# Minibinder variants against a Myxococcota glutathione S-transferase family protein

The target was a glutathione S-transferase family protein from Myxococcota.

Target sequence: MALEVFWGSGSGPAWRVLLALAVKGVPYESRLLSFSKGEHKTEEMLAMSPRGKVPVIRDGDFTLSESLAILHYLDRKYPTPKLFGETPEETGRIMRTIMEHECYGVSAISAFARPLLFGKLDAQRDQVLLAIDGARAELARLEAALGETETLSGQSIGAADIFVFPQLKSLERAFGKPGADTLDHGLGPLGTTFPKVQAWMHRIEALPGYEATYPPHWREG

Starting binder sequence: MLNIKLSDFQEELNQIYNNMPDDMYEPDYAVAKMVEVLREKGYDVDPEDVQEALIELYKDFWK

In silico complex, binder last:
Amino acid sequence: MALEVFWGSGSGPAWRVLLALAVKGVPYESRLLSFSKGEHKTEEMLAMSPRGKVPVIRDGDFTLSESLAILHYLDRKYPTPKLFGETPEETGRIMRTIMEHECYGVSAISAFARPLLFGKLDAQRDQVLLAIDGARAELARLEAALGETETLSGQSIGAADIFVFPQLKSLERAFGKPGADTLDHGLGPLGTTFPKVQAWMHRIEALPGYEATYPPHWREG
Amino acid sequence: MLNIKLSDFQEELNQIYNNMPDDMYEPDYAVAKMVEVLREKGYDVDPEDVQEALIELYKDFWK
């Protein structure tokens, strides 16, 4: 049986799994789900993911949810290229970057991006303006890190890059939403303000298999 | 056709927005949550009708 990936368009956590498979060149069966039709809460899905969340993988008789757990599973099963480093020090730094993003980066960027992505700028303009400095601080941390190493995972694309990248794409999309240009936010375009971040994103976008990971509904609109 | 006005459920829409995962930016997921809320309140709704109503209410949301 082929490896199956259950996901939803625009889920950052699901995108991490698809990117890992692209980096490893591992073929998989894509099971794109409709959340509005309840496909994430079918009896089959809840048996694999009791919280009703994507991503989920099914590998023969084995199923697994939680994007970080899945990345570790895939890295052990398909060890080339290694996503979590070769040494304890490299693994520790990669996991620190991942956990800093999970614990701090996601929400800091989302505080700016989410109101734009969901058409709430008019109602939440003051909150979006207050979120700019926090988002800038996270981007600056990424820019500084990319001044020290080629990627967030060291010299080649690894787990930290895969983990962080989807949130940056959502931020980029937020810059294009109605009203974003009225904020004078100074976070983008990324090539001007955080050129190492943009170059790094372009390297990920250049991966063989990247196009298949791109959220389909983003191409429609 | 949705027989209710989603504009009458602004507090529920706000709660859905406020409880969305920070890394999930999909209209389809918001539709799923609204369907759950409406069904819990006793309305028999079709997800496609809820989606159409949300698109009309938040025109730029779906782009």

All structures and binding changes were computed rather than measured, with each outcome reflecting how a structure prediction model scored the variant's interface.

## Trial 1

The binder received glutamate in place of loop residue Met24 and aspartate in place of Glu36 in helix 2. The starting design had no reliable pose from which to read contacts. Predicted affinity rose, and the variant became the parent. Glu24 lay against target Ser11 and Pro13, while Asp36 formed a salt bridge with target Lys41. Either change could have helped settle the binder.

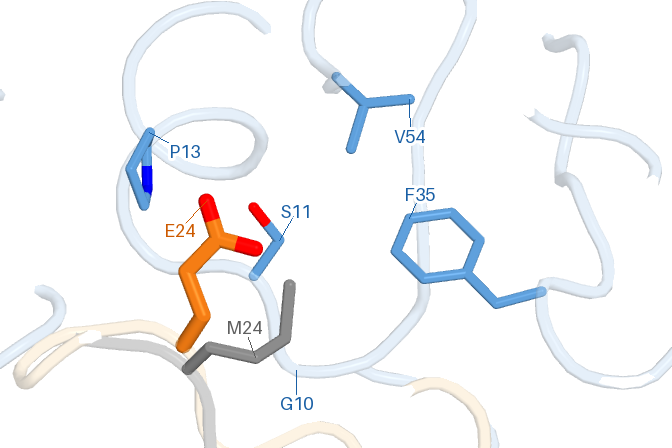
Glutamate (orange) in place of Met24 (gray), with target Ser11, Pro13 and Val54 in blue. The close-ups each come from a single predicted structure, whose polar contacts are dashed; some don't hold up in repeat predictions, and the text doesn't count them.

## Trial 2

Glycine went in place of Tyr25, and phenylalanine in place of Tyr29. From the loop, Tyr25 had contacted target Arg114, Leu117, Phe118 and Ser170 and hydrogen-bonded to Gln167 and the Gly10 backbone. Tyr29, in helix 2, had touched target Phe35. The pair was computed to be strongly unfavorable. No dependable pose remained, plausibly because glycine removed a well-surrounded ring and loosened the loop.

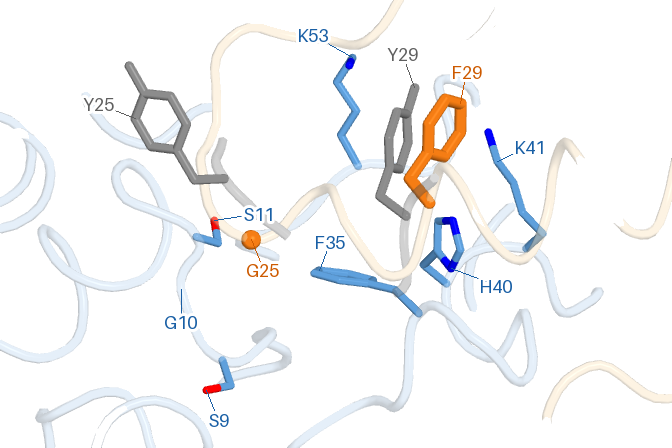
Glycine in place of Tyr25 and phenylalanine in place of Tyr29, with target Gly10 and Phe35.

## Trial 3

This trial put tryptophan in place of Tyr17 in helix 1 and glutamate in place of loop residue Pro21. Tyr17 had met target Arg114, Phe118 and Lys120 and hydrogen-bonded to Gln124, whereas Pro21 had only grazed Arg114. The variant was inferior by the score and could not be placed reliably. Extra bulk or the loss of proline's rigidity may have been responsible.

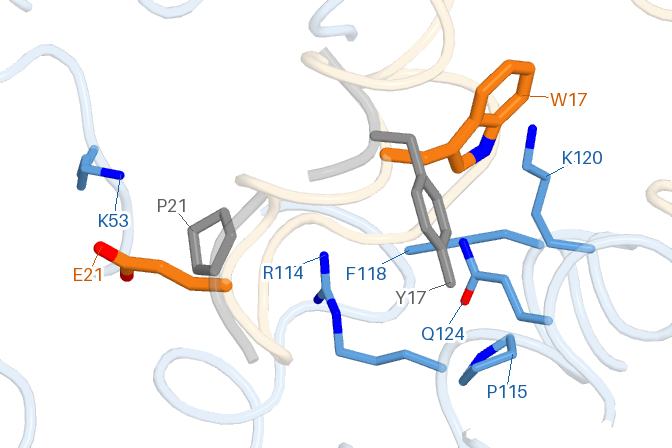
Tryptophan in place of Tyr17 and glutamate in place of Pro21, with target Arg114 and Phe118.

## Trial 4

Glycine in place of Tyr25 was paired with aspartate in place of its loop neighbor Glu26. The tyrosine had occupied the site around target Phe118 and Gln167, and Glu26 had rested on target Gly10, Ser11 and Phe35. Predicted affinity fell sharply, leaving the pose uncertain. The glycine shared with trial 2 was the likelier cause.

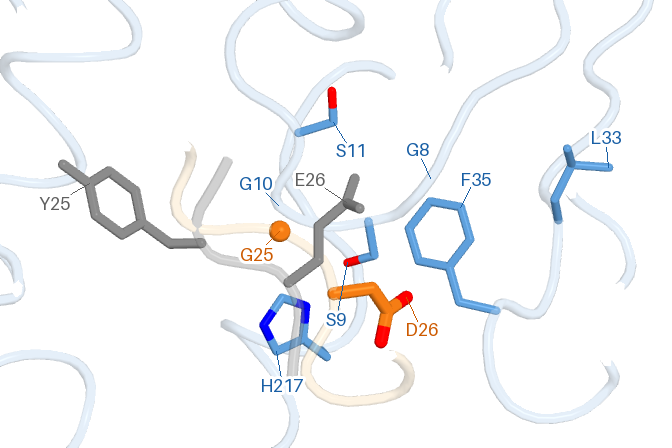
Glycine in place of Tyr25 and aspartate in place of Glu26, with target Gly10, Ser11 and Phe35.

## Trial 5

The changes were methionine in place of Leu54 in helix 3 and lysine in place of Asp60 in the C-terminal loop. Leu54 had made no consistent target contact, and Asp60 had touched target Pro178. Together they were predicted to diminish binding. With no trustworthy pose, contacts could not explain why.

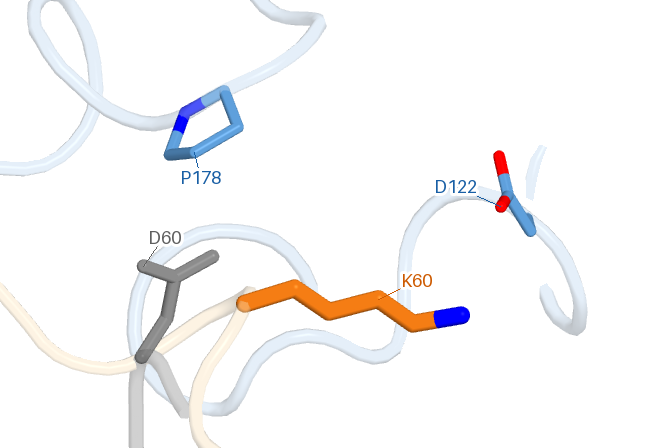
Lysine in place of Asp60, overlaid on the parent's pose, with target Asp122 and Pro178.

## Trial 6

Methionine went in place of Glu26, and lysine in place of Gln51 in helix 3. Glu26 had lain on target Gly10, Ser11 and Phe35, while Gln51 had brushed target Ser36. Predicted affinity increased greatly, making this the new parent.

Met26 kept glutamate's partners and added target Gly8, and Lys51 made no lasting contact. Binder Asp22 lost contact with target Val106, and binder Asp28 lost a hydrogen bond to target Ser34. A nonpolar chain probably suited the glycine-rich, aromatic patch better than a carboxylate, although neither change was tested alone.

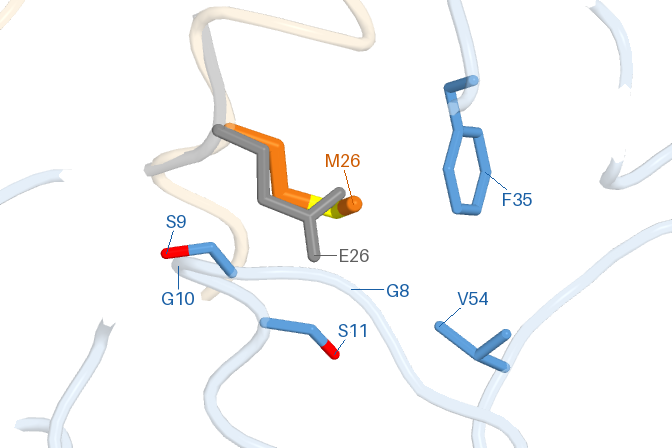
Methionine in place of Glu26, with target Gly8, Gly10, Ser11 and Phe35.

## Trial 7

Aspartate was tried in place of Glu24, which had hydrogen-bonded to target Ser11 and leaned on Ser11 and Pro13. Predicted affinity was essentially unchanged, and the parent was kept. The shorter acid lost the packing but retained the hydrogen bond, which apparently sufficed.

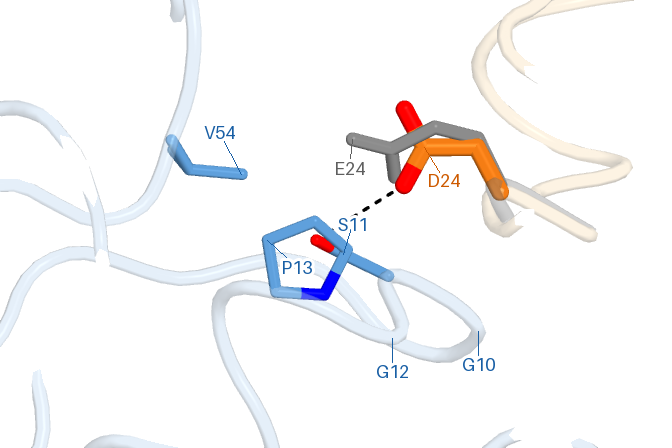
Aspartate in place of Glu24, with target Ser11 and Pro13.

## Trial 8

The binder took lysine in place of Glu24 and glycine in place of Phe61 in the C-terminal loop. Glu24 had engaged target Ser11 and Pro13, and Phe61 had touched target Phe118. The result was far inferior by the score. Lys24 kept Pro13 but hydrogen-bonded to the target Val54 backbone instead of Ser11, while Gly61 only skimmed the surface around Phe118. Charge reversal, the missing ring or both could account for the drop.

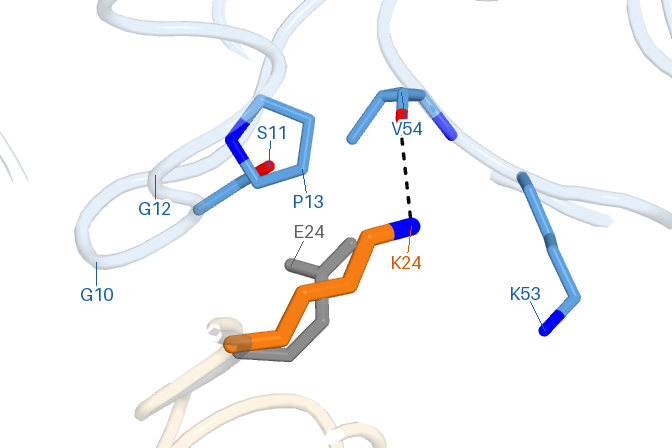
Lysine in place of Glu24, with target Ser11, Pro13, Lys53 and Val54.

## Trial 9

Helix 1 received aspartate in place of Asn18, which had lightly touched target Gln124. The change was computed to be neutral and was not carried forward. Asp18 had no persistent target contact, so there seemed to have been little to lose.

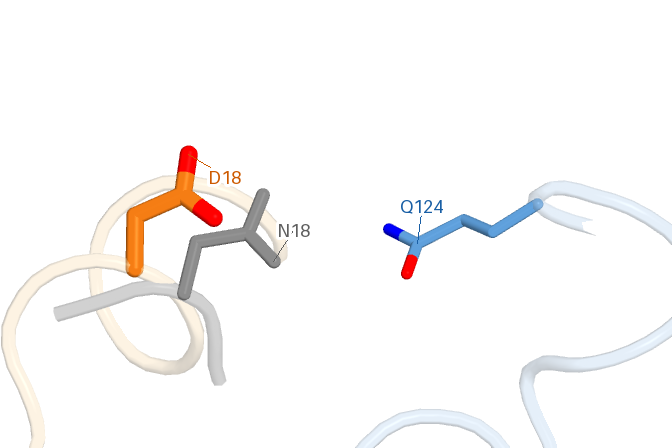
Aspartate in place of Asn18, with target Gln124.

## Trial 10

Threonine went in place of Asp22. This loop residue had formed a salt bridge with target Arg114, hydrogen-bonded to Ser110 and Gln167, and touched Ser107. Predicted affinity decreased. Thr22 retained only a bond from its backbone to Ser110, suggesting that the carboxylate organized this polar network.

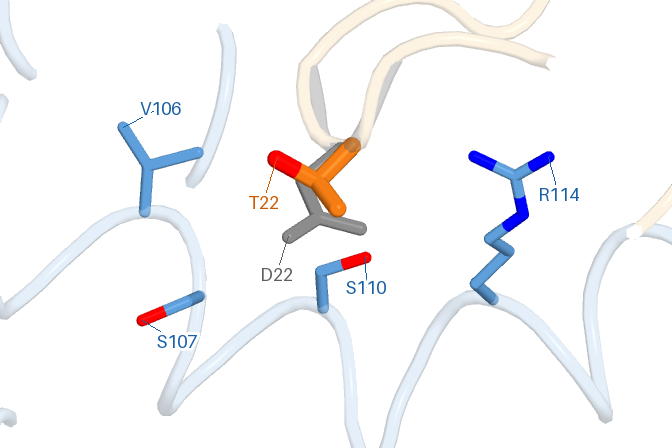
Threonine in place of Asp22, with target Ser107, Ser110 and Arg114.

## Trial 11

At the start of helix 2, threonine went in place of Pro27 and valine in place of Asp28. Pro27 had rested on target His217. Asp28 had lain along target Ser34 to Ser36, hydrogen-bonding to the Phe35 and Ser36 backbone and the Ser36 side chain. The changes were predicted to diminish binding greatly, and no convincing pose emerged. Valine's side chain cannot accept hydrogen bonds, though losing proline may also have mattered.

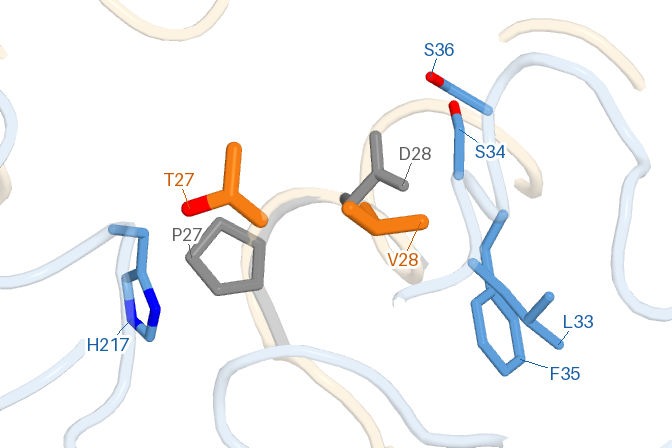
Threonine in place of Pro27 and valine in place of Asp28, overlaid on the parent's pose, with target Phe35, Ser36 and His217.

## Trial 12

Valine was tried in place of Tyr17, which in this parent had touched target Phe118 and Lys120 and bonded through its backbone to Arg114. The variant was superior by the score and became the parent.

Val17 kept the backbone bond and nestled against Arg114 and Phe118. Binder Leu13 now reached target Lys120, and binder Asn18 gained hydrogen bonds to target Arg114 and Gln124. The smaller side chain may have let helix 1 sit closer.

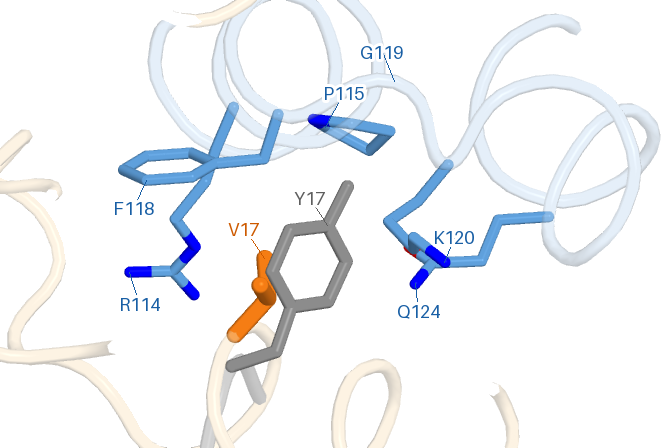
Valine in place of Tyr17, with target Arg114, Phe118 and Lys120.

## Trial 13

Histidine went in place of the terminal Lys63, which had touched target Gly221 and bonded through its backbone to Arg173 and Lys177. The change was computed to be unfavorable. His63 kept those interactions and added a hydrogen bond to the Gly221 backbone, so the contacts did not explain the decline.

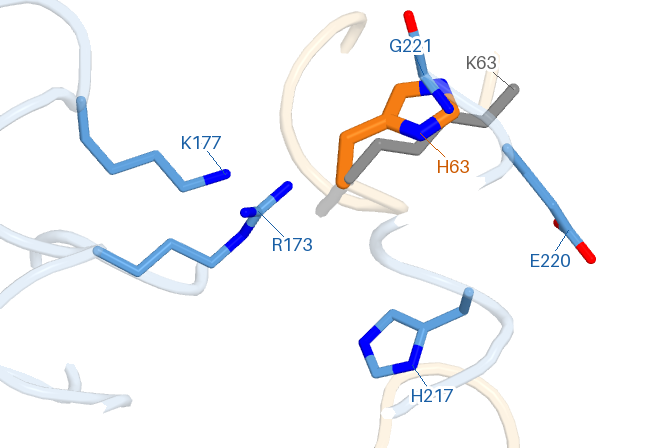
Histidine in place of Lys63, with target Arg173, Lys177 and Gly221.

## Trial 14

This trial combined aspartate in place of Glu24 with glycine in place of Tyr25. Glu24 had met target Ser11 and Pro13, and Tyr25 had filled the site around target Phe118 and Gln167. Predicted affinity fell steeply.

Asp24 made only glancing contacts, and Gly25 kept just the backbone bond to target Gly10. Binder Tyr58 gained a contact with target Gly119, but binder Leu13 and Asp22 lost interactions. Since Asp24 had been tolerated in an earlier parent, the missing tyrosine was the probable cause.

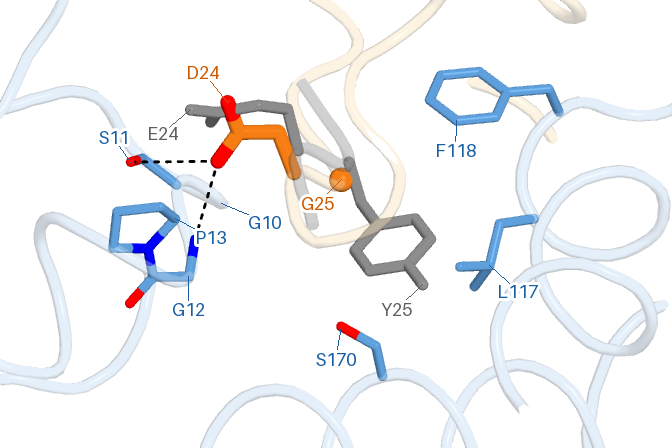
Aspartate in place of Glu24 and glycine in place of Tyr25, with target Gly10, Ser11 and Phe118.

## Trial 15

Asparagine went in place of Met26, which had covered target Gly8, Gly10, Ser11 and Phe35. The variant was much inferior by the score. Asn26 instead touched target Ser9, Gly10 and His217 and hydrogen-bonded to the Ser9 backbone. Binder Tyr25 traded target Arg114 for other neighbors, and binder Asp23 lost its salt bridge with target Arg16. The short polar side chain seemed to have shifted the loop.

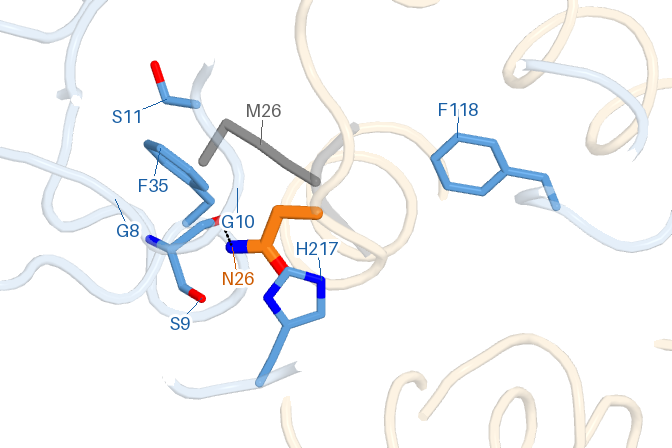
Asparagine in place of Met26, with target Ser9, Gly10, Phe35 and His217.

## Trial 16

Glutamine was tried in place of Met26, on the same patch between target Gly8 and Phe35. Predicted affinity decreased greatly. Gln26 kept all of methionine's partners, and binder Asp28 gained a hydrogen bond to target Ser34, so contacts alone gave no explanation. A cost for burying polar groups here would fit the results with glutamate, aspartate and asparagine as well.

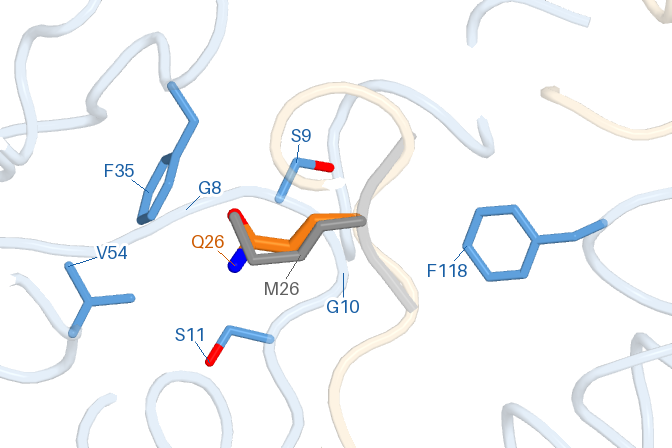
Glutamine in place of Met26, with target Gly8, Gly10, Ser11 and Phe35.

## Trial 17

The binder received tryptophan in place of Asp28 and methionine in place of Trp62 in the C-terminal loop. Asp28 had hydrogen-bonded to target Phe35 and Ser36, while Trp62 had lain against target Phe118 and bonded to its backbone. The pair was computed to be highly unfavorable, and the binder had no well-defined placement. Lost hydrogen bonds at either position, or crowding by the new tryptophan, could have contributed.

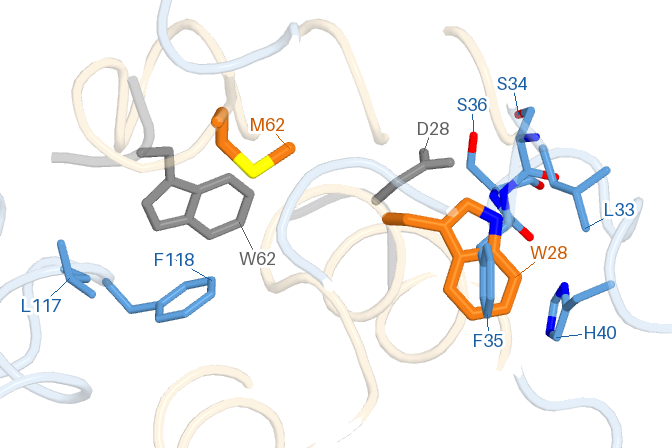
Tryptophan in place of Asp28 and methionine in place of Trp62, overlaid on the parent's pose, with target Phe35, Ser36 and Phe118.

## Overall ranking and target preferences

The best design came from trial 12 and was far superior to the start by the score. It carried Val17, Glu24, Met26, Asp36 and Lys51.

Final binder sequence: MLNIKLSDFQEELNQIVNNMPDDEYMPDYAVAKMVDVLREKGYDVDPEDVKEALIELYKDFWK

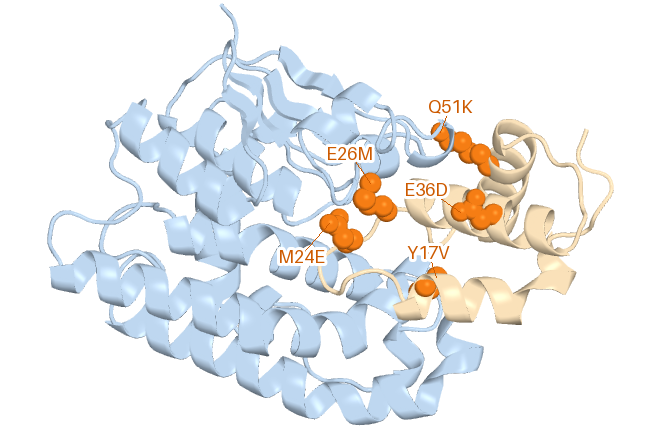
The final complex, with the target pale blue, the binder pale orange and side chains differing from the start as orange spheres.

The predictions favored an interface centered on binder positions 22 to 28. They preferred aspartate at 22 for target Arg114 and Ser110, and accepted either acid at 24 beside target Ser11. Tyrosine at 25 suited the site around target Phe118 and Gln167, methionine at 26 suited the target's glycine-rich loop and Phe35, and aspartate at 28 bonded to target Phe35 and Ser36. The evidence for positions 25 and 28 came only from paired changes.

On the flanks, the predictions favored compact valine over tyrosine at binder position 17 and lysine over histidine at 63. Paired changes also suggested keeping the binder's aromatic Phe61 and Trp62. The changes to avoid were polar side chains at 26, threonine at 22, glycine at 25 and, less certainly, lysine at 24 or hydrophobic side chains at 28.